An isoleucine on one of the target's helices meets both helices of the starting design, a 63-residue minibinder. The target is a thioredoxin domain-containing protein from Burkholderiales. All structures and binding outcomes here come from computer prediction, not measurement.

Target sequence: MRPLITAFLFFISLSAAAQPARLNGNTLDGQRFSLEALRGKVVMLFFWNTDCTPCIQKMPELRANAAGWRGKPFELVLISTDRERANALAYLQTLKQIEKNGPPMPALWAGDLTFSAPLAAPATVPLTLVIDVKGAVVARHAGRIAPEAWDDVAGLLP

Starting binder: NEYRERVEFYKSAMEKTVKQMREAGQDSPRQIERALNIIVAHFTFDNGPDPELEAVKARYLAQ

A model of the two together, with the target as the first chain:
Amino acid sequence: MRPLITAFLFFISLSAAAQPARLNGNTLDGQRFSLEALRGKVVMLFFWNTDCTPCIQKMPELRANAAGWRGKPFELVLISTDRERANALAYLQTLKQIEKNGPPMPALWAGDLTFSAPLAAPATVPLTLVIDVKGAVVARHAGRIAPEAWDDVAGLLP
Amino acid sequence: NEYRERVEFYKSAMEKTVKQMREAGQDSPRQIERALNIIVAHFTFDNGPDPELEAVKARYLAQ
Repeated sequence: MRPLITAFLFFISLSAAAQPARLNGNTLDGQRFSLEALRGKVVMLFFWNTDCTPCIQKMPELRANAAGWRGKPFELVLISTDRERANALAYLQTLKQIEKNGPPMPALWAGDLTFSAPLAAPATVPLTLVIDVKGAVVARHAGRIAPEAWDDVAGLLP
Repeated sequence: NEYRERVEFYKSAMEKTVKQMREAGQDSPRQIERALNIIVAHFTFDNGPDPELEAVKARYLAQ
């Protein structure tokens, strides 16, 4: 048995349980985005796309709830899984017709991002990940966001 | 009256959005439908459904 492989697997296994999530790239409107820069905040990652009717129907609620957390150490991050970047960008441009100040949270396209384990672009949407102040993924909610996802956020705030 | 102002604002947003999409060559029925559904979903969340906005959407989708 090779001790380096065993020590590496043991070390990664311990670190993976506590390892901070990493996600880097640019927002749809050209700003730098780094999940690492959000340490100290609870982060909700919402994965969606423009063909996901339940995602689109839920979006106004997500935006209203995030606005209610303004001033708390919390960030909602929207990540489009659209195959075409143009579809994700068109969503943001359409929102600007009805929200003059723009969205109050980062809007991203998965193709503009570098995903590092344990994060990966999901095969299906909607998906919500809750990430604690240290960057650990602590909850995963497939399908529509249930009230439990917002309770997870509230329980994690410092 | 404030409700009517909100309806007119959203109607204007729908018309402006469709015009801009057509000028940009993004005018397939599916592209138009996605954009109008986004706008209507935001109105409906705050105000409930409005038959005039649904009629405007239906008119553009019939084109």

Each trial changes the reference, which is the best design so far, and is compared with it. The binder residues discussed are all numbered below 50, and the target's from 50 up.

## Trial 1: positions 30 and 35

With R30->F and A35->I in its second helix, is the binder predicted to hold the target as well as before? No, it holds far less well. Phenylalanine cannot keep R30's salt bridge to target D51. I35 gains packing against A90 and T94, but binder I38 loses its own against T94. The missing charge pair is a plausible cause, and the starting design remains the reference.

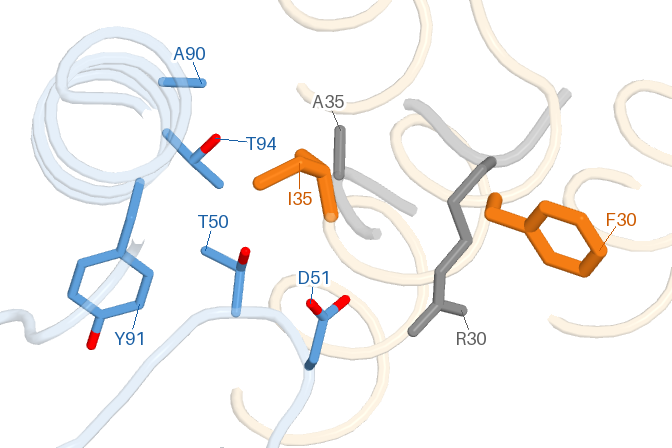
A35->I and R30->F near target D51, A90 and T94, with old side chains gray, new ones orange and target residues blue. Each close-up shows one of several predicted models, with close polar atoms joined by dashes; the text follows the consensus of the predictions, so the two can differ.

## Trial 2: positions 10 and 30

Do Y10->W and R30->D reduce predicted binding? Yes, sharply. In the first helix, tryptophan lies against target I98 just as tyrosine does. D30, however, gives up the salt bridge and carries the same charge as D51, so suspicion again falls on losing the arginine.

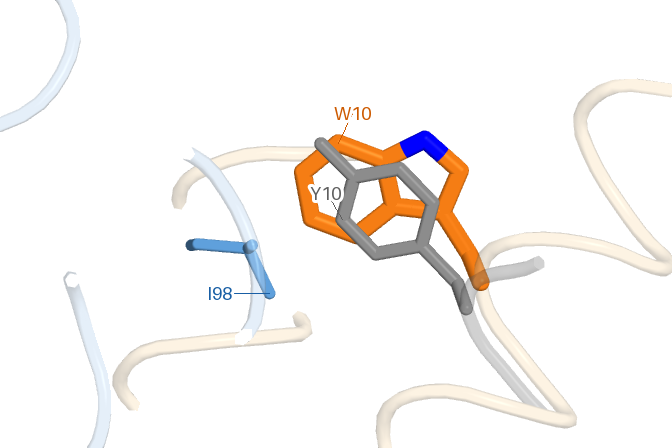
Y10->W beside target I98.

## Trial 3: positions 10, 34 and 42

Do Y10->W, R34->K and H42->I hurt or help modelled binding? They hurt it badly. In the reference, R34 rests on target T50 and pairs with D51, while H42 sits against P60, L95 and I98. The variant cannot be placed reliably on the target, so there are no new contacts to explain the drop.

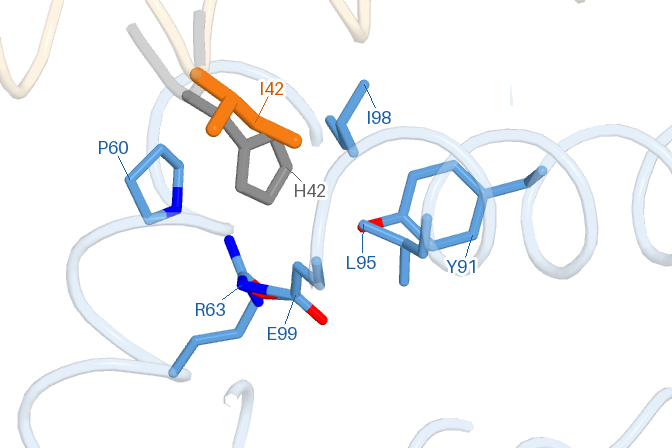
H42->I among target P60, R63, L95 and I98.

## Trial 4: positions 13 and 45

Is it true that A13->D and F45->Y leave predicted binding unaffected? No, it falls steeply, and the binder's position becomes uncertain. A13 lies against target Q97, and F45 covers P60, E61 and A64. A charged group may fit poorly in the alanine's place, although the two changes cannot be separated here.

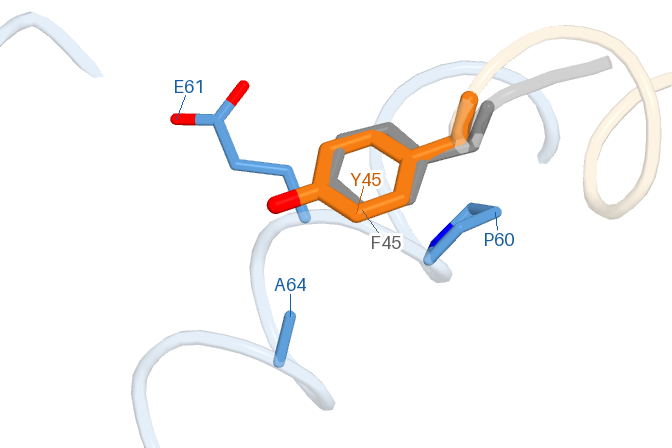
F45->Y by target P60, E61 and A64.

## Trial 5: positions 17 and 35

Could you tell me whether T17->V and A35->Q improve predicted affinity? Yes, it improves, and this design becomes the reference. Both old side chains only graze the target. Valine, shaped like threonine but nonpolar, settles against T94 and Q97, while the longer glutamine reaches A90 and hydrogen-bonds to T94.

Binder K16 also gains contact with Q97, and A41 with I56, though Q20 loses its hydrogen bond to Q97. Together the changes seem to tighten the fit around T94.

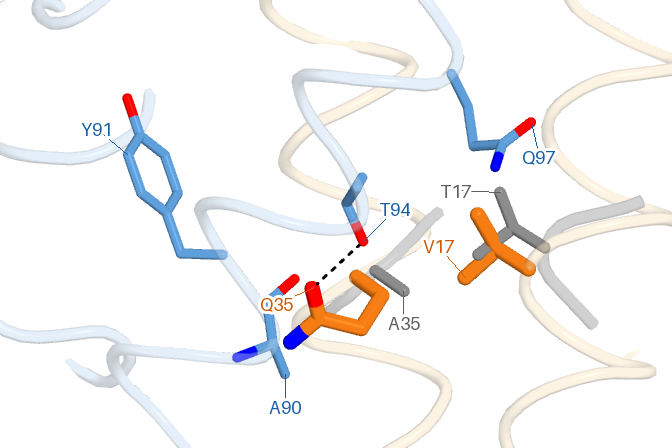
A35->Q and T17->V against target A90, T94 and Q97.

## Trial 6: positions 10, 20 and 39

Is the variant with Y10->W, Q20->S and I39->V expected to hold on as well as the reference? No, it holds less well. W10 keeps the contact with target I98, and S20 gives up only a faint touch on Q97. The shorter V39 still reaches I98 but no longer T94, and binder F9 slips off I98. Thinner nonpolar packing may account for the loss.

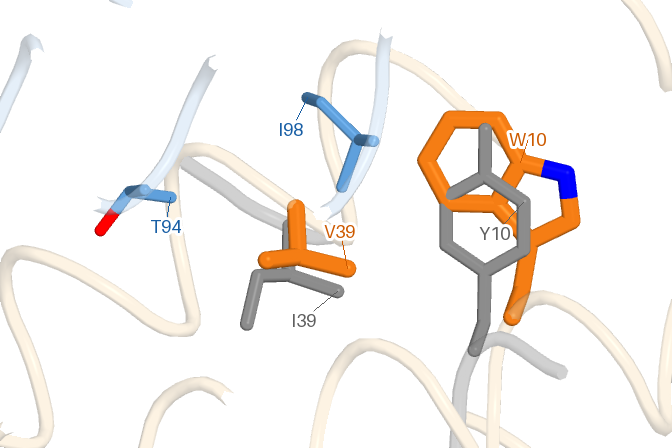
I39->V and Y10->W near target T94 and I98.

## Trial 7: positions 16, 35 and 42

Do K16->R, Q35->D and H42->N reduce computed binding? Yes, they do, despite new hydrogen bonds: R16 to target Q97 and its backbone, N42 to R63, and binder R34 to N87. D35 keeps the bond to T94 but loses A90, N42 loses L95, and I39 comes away from I98. The polar gains apparently fail to repay the lost packing.

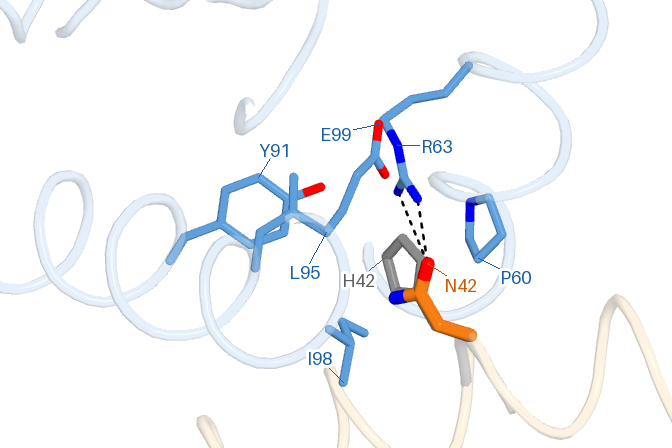
H42->N among target P60, R63, L95 and I98.

## Trial 8: positions 35 and 45

Do Q35->A and F45->Y hurt or help predicted binding? They hurt it. Alanine surrenders the contact with target A90 and the hydrogen bond to T94. Binder K16 leaves Q97 as Q20 bonds to it again. Y45 covers the same residues as phenylalanine, so losing the glutamine is the more visible explanation. Since Y45 can sit on the target here, A13->D looks more suspect in trial 4.

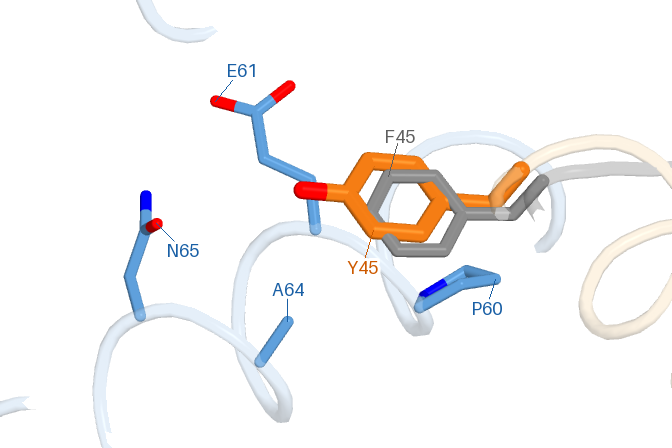
F45->Y next to target P60, E61 and A64.

## Trial 9: positions 42 and 46

Is it true that H42->E and D46->K leave modelled binding unaffected? No, it rises, making this the new reference. Glutamate preserves the histidine's packing on target P60, L95 and I98 and adds a salt bridge to R63, although it sits close to the like-charged E99. Binder Q20 regains its bond to Q97.

Neither side chain at 46 holds a lasting contact. The salt bridge is therefore the likelier source of the gain, but K46 may contribute through overall charge.

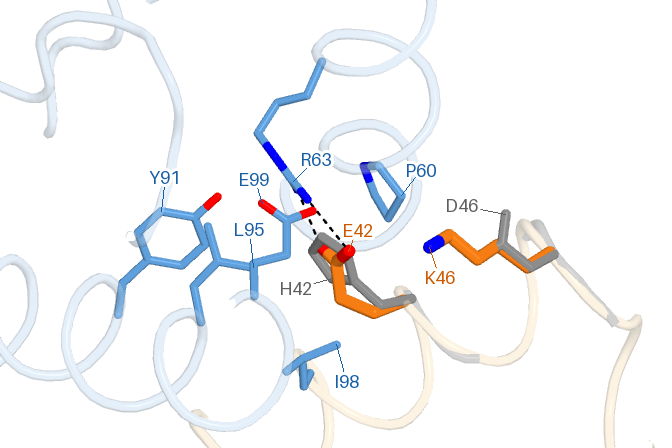
H42->E and D46->K, with target P60, R63, L95, I98 and E99.

## Trial 10: positions 16, 30 and 45

Could you tell me whether K16->E, R30->S and F45->L improve computed affinity? No, it drops a long way. E16 still touches target Q97, but S30 abandons D51, L45 no longer reaches A64, and binder I39 loses I98. Aromatic, acidic and small polar replacements for R30 have now all accompanied large losses, which suggests its salt bridge matters.

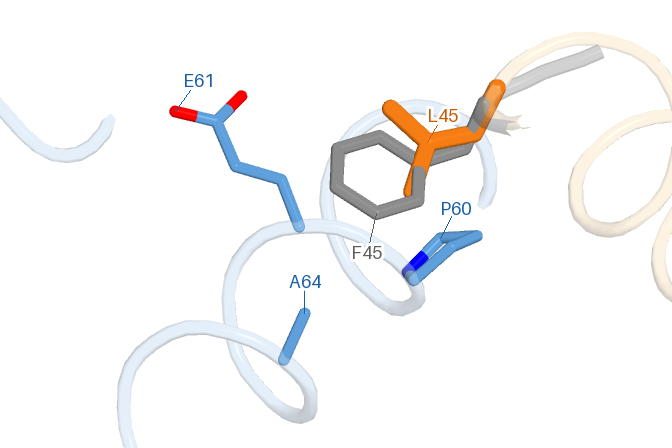
F45->L near target P60, E61 and A64.

## Trial 11: positions 17 and 41

With V17->S and A41->V, is the binder predicted to hold on as well as before? No, it holds much less well. Serine only brushes target T94 and Q97, where valine fits closely, and binder Q35 loses packing on T94. V41 extends the alanine's contact from I56 to Q57 and P60, and R34 bonds to N87. A gap at 17, crowding at 41, or both could outweigh those additions.

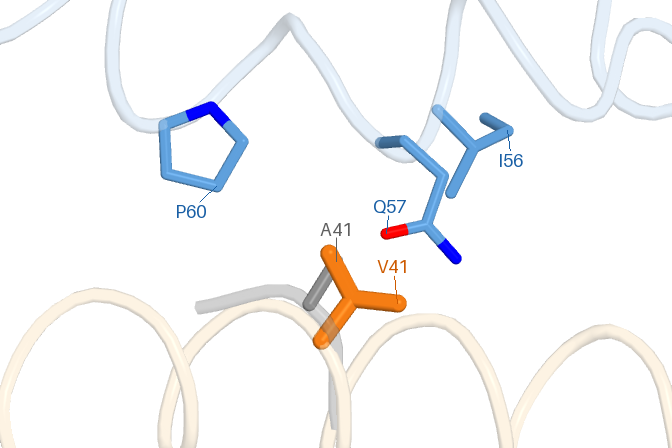
A41->V against target I56, Q57 and P60.

## Trial 12: positions 5 and 8

Do E5->R and E8->D reduce expected binding? No, it stays about level, and the reference stands. Neither of these first-helix positions engages the target before or after, which probably explains why even a charge reversal is tolerated.

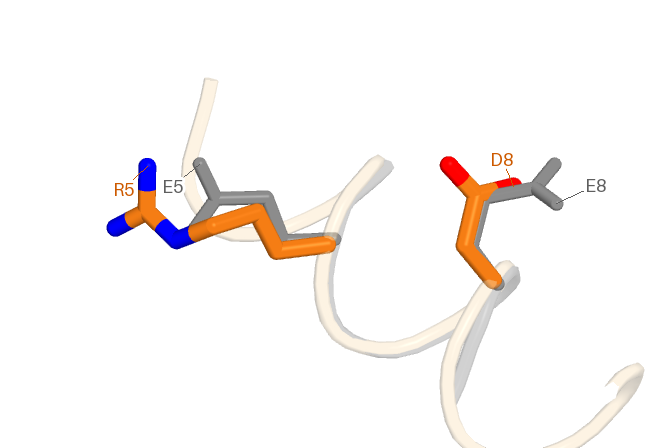
E5->R and E8->D, with no target residue close enough to draw.

## Trial 13: positions 13, 17 and 38

Do A13->Q, V17->I and I38->R hurt or help predicted binding? They hurt it severely, leaving no dependable model of the complex. All three enlarge side chains that already meet the target. Arginine also brings a charge to the largely nonpolar patch of I56, Y91 and T94 that I38 occupies. Crowding or a buried charge is plausible, but there are no contacts to confirm either.

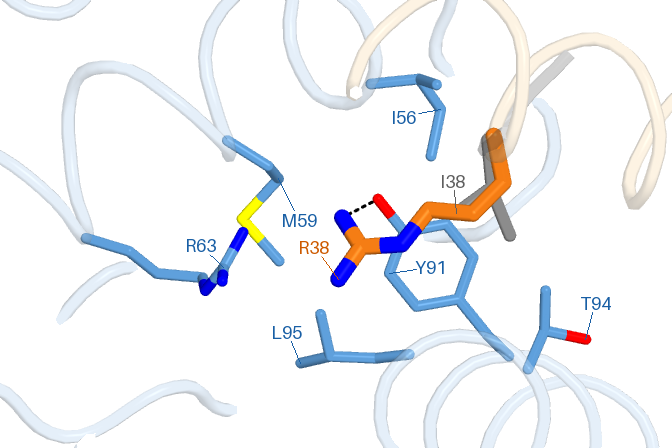
I38->R among target I56, Y91, T94 and L95.

## Trial 14: positions 10 and 45

Is it true that Y10->A and F45->M leave computed binding unaffected? No, it drops heavily. Alanine is too short to reach target I98, and methionine keeps P60 and E61 but misses A64, as leucine does. Each change removes an aromatic ring and some packing, so either could be responsible.

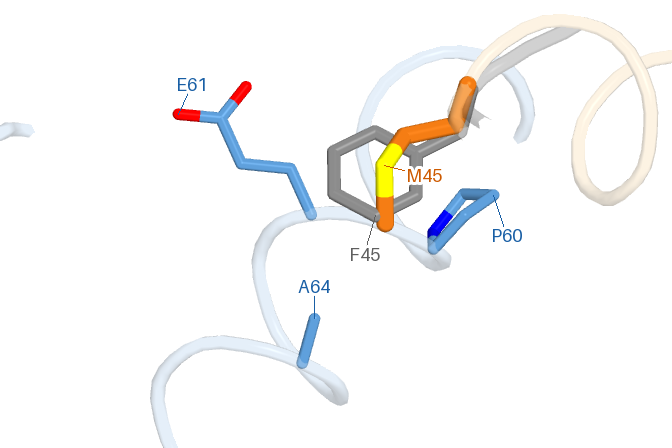
F45->M by target P60, E61 and A64.

## Trial 15: positions 16, 20 and 38

Could you tell me whether K16->R, Q20->L and I38->V improve predicted affinity? Yes, it improves, and all three enter the reference. Where lysine simply rests on target Q97, arginine hydrogen-bonds to both its side chain and its backbone. L20 gives up the glutamine's bond to Q97. The smaller V38 keeps I56, Y91 and T94, though binder Q35 loses some packing on T94.

R16's bonds may help, but they also appear in the weaker design of trial 7, so the gain belongs to the combination.

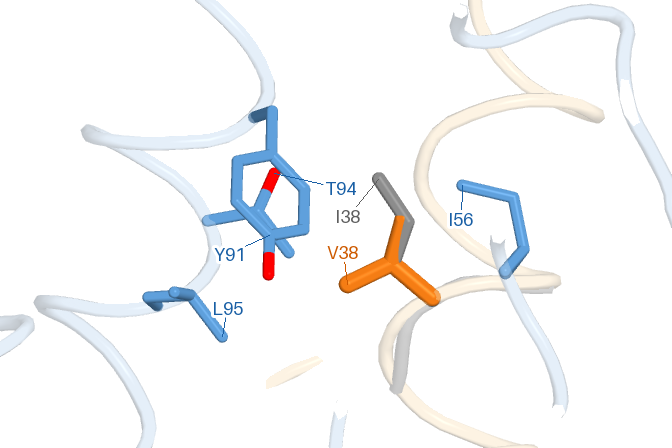
I38->V against target I56, Y91 and T94.

## Trial 16: positions 15 and 26

Is the variant with E15->A and Q26->R expected to hold on as well as the reference? Yes, about as well, so neither change is kept. Position 15 stays clear of the target. R26, in the loop between the binder's helices, turns a light touch on A86 into packing, but this peripheral contact appears to add little.

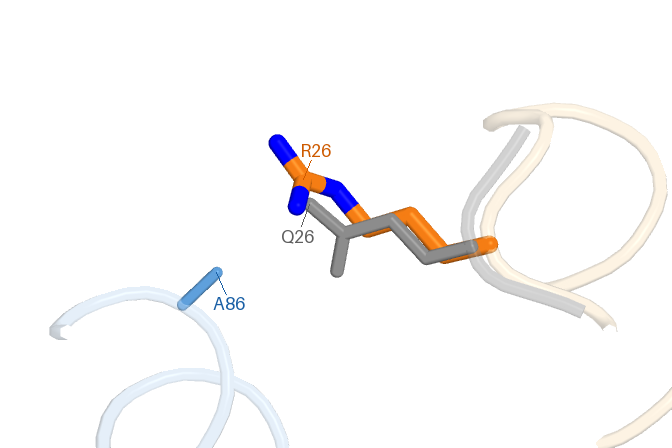
Q26->R beside target A86.

## What the target wants

The best design overall comes from trial 15 and carries K16->R, T17->V, Q20->L, A35->Q, I38->V, H42->E and D46->K. It is predicted to bind far better than the start, with a confidently modelled interface.

Final binder: NEYRERVEFYKSAMERVVKLMREAGQDSPRQIERQLNVIVAEFTFKNGPDPELEAVKARYLAQ

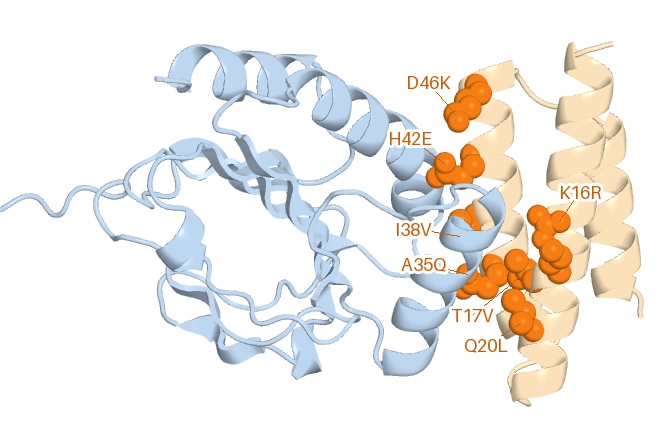
The final complex, with the target pale blue, the binder pale orange and side chains that differ from the start as orange spheres.

The predictions favor close nonpolar packing along the target's helices. Binder F9, Y10 and I39 cover I98, V17 meets T94 and Q97, a branched nonpolar residue at 38 sits on I56 and Y91, and F45 spans P60 to A64. Alanines at 13 and 41 appear to suit their spaces.

Around that core, they favor polar side chains with specific partners: R30 and R34 for target D51, E42 for R63, Q35 for T94 and the Y91 backbone, and R16 for Q97.

They argue against removing R30, shrinking positions 10, 17, 35 or 39, losing the ring at 45, or putting a charge at 13 or 38. Because the changes always come in groups, each preference is an inference. Extra contacts seem to offer little when existing packing is lost to make them.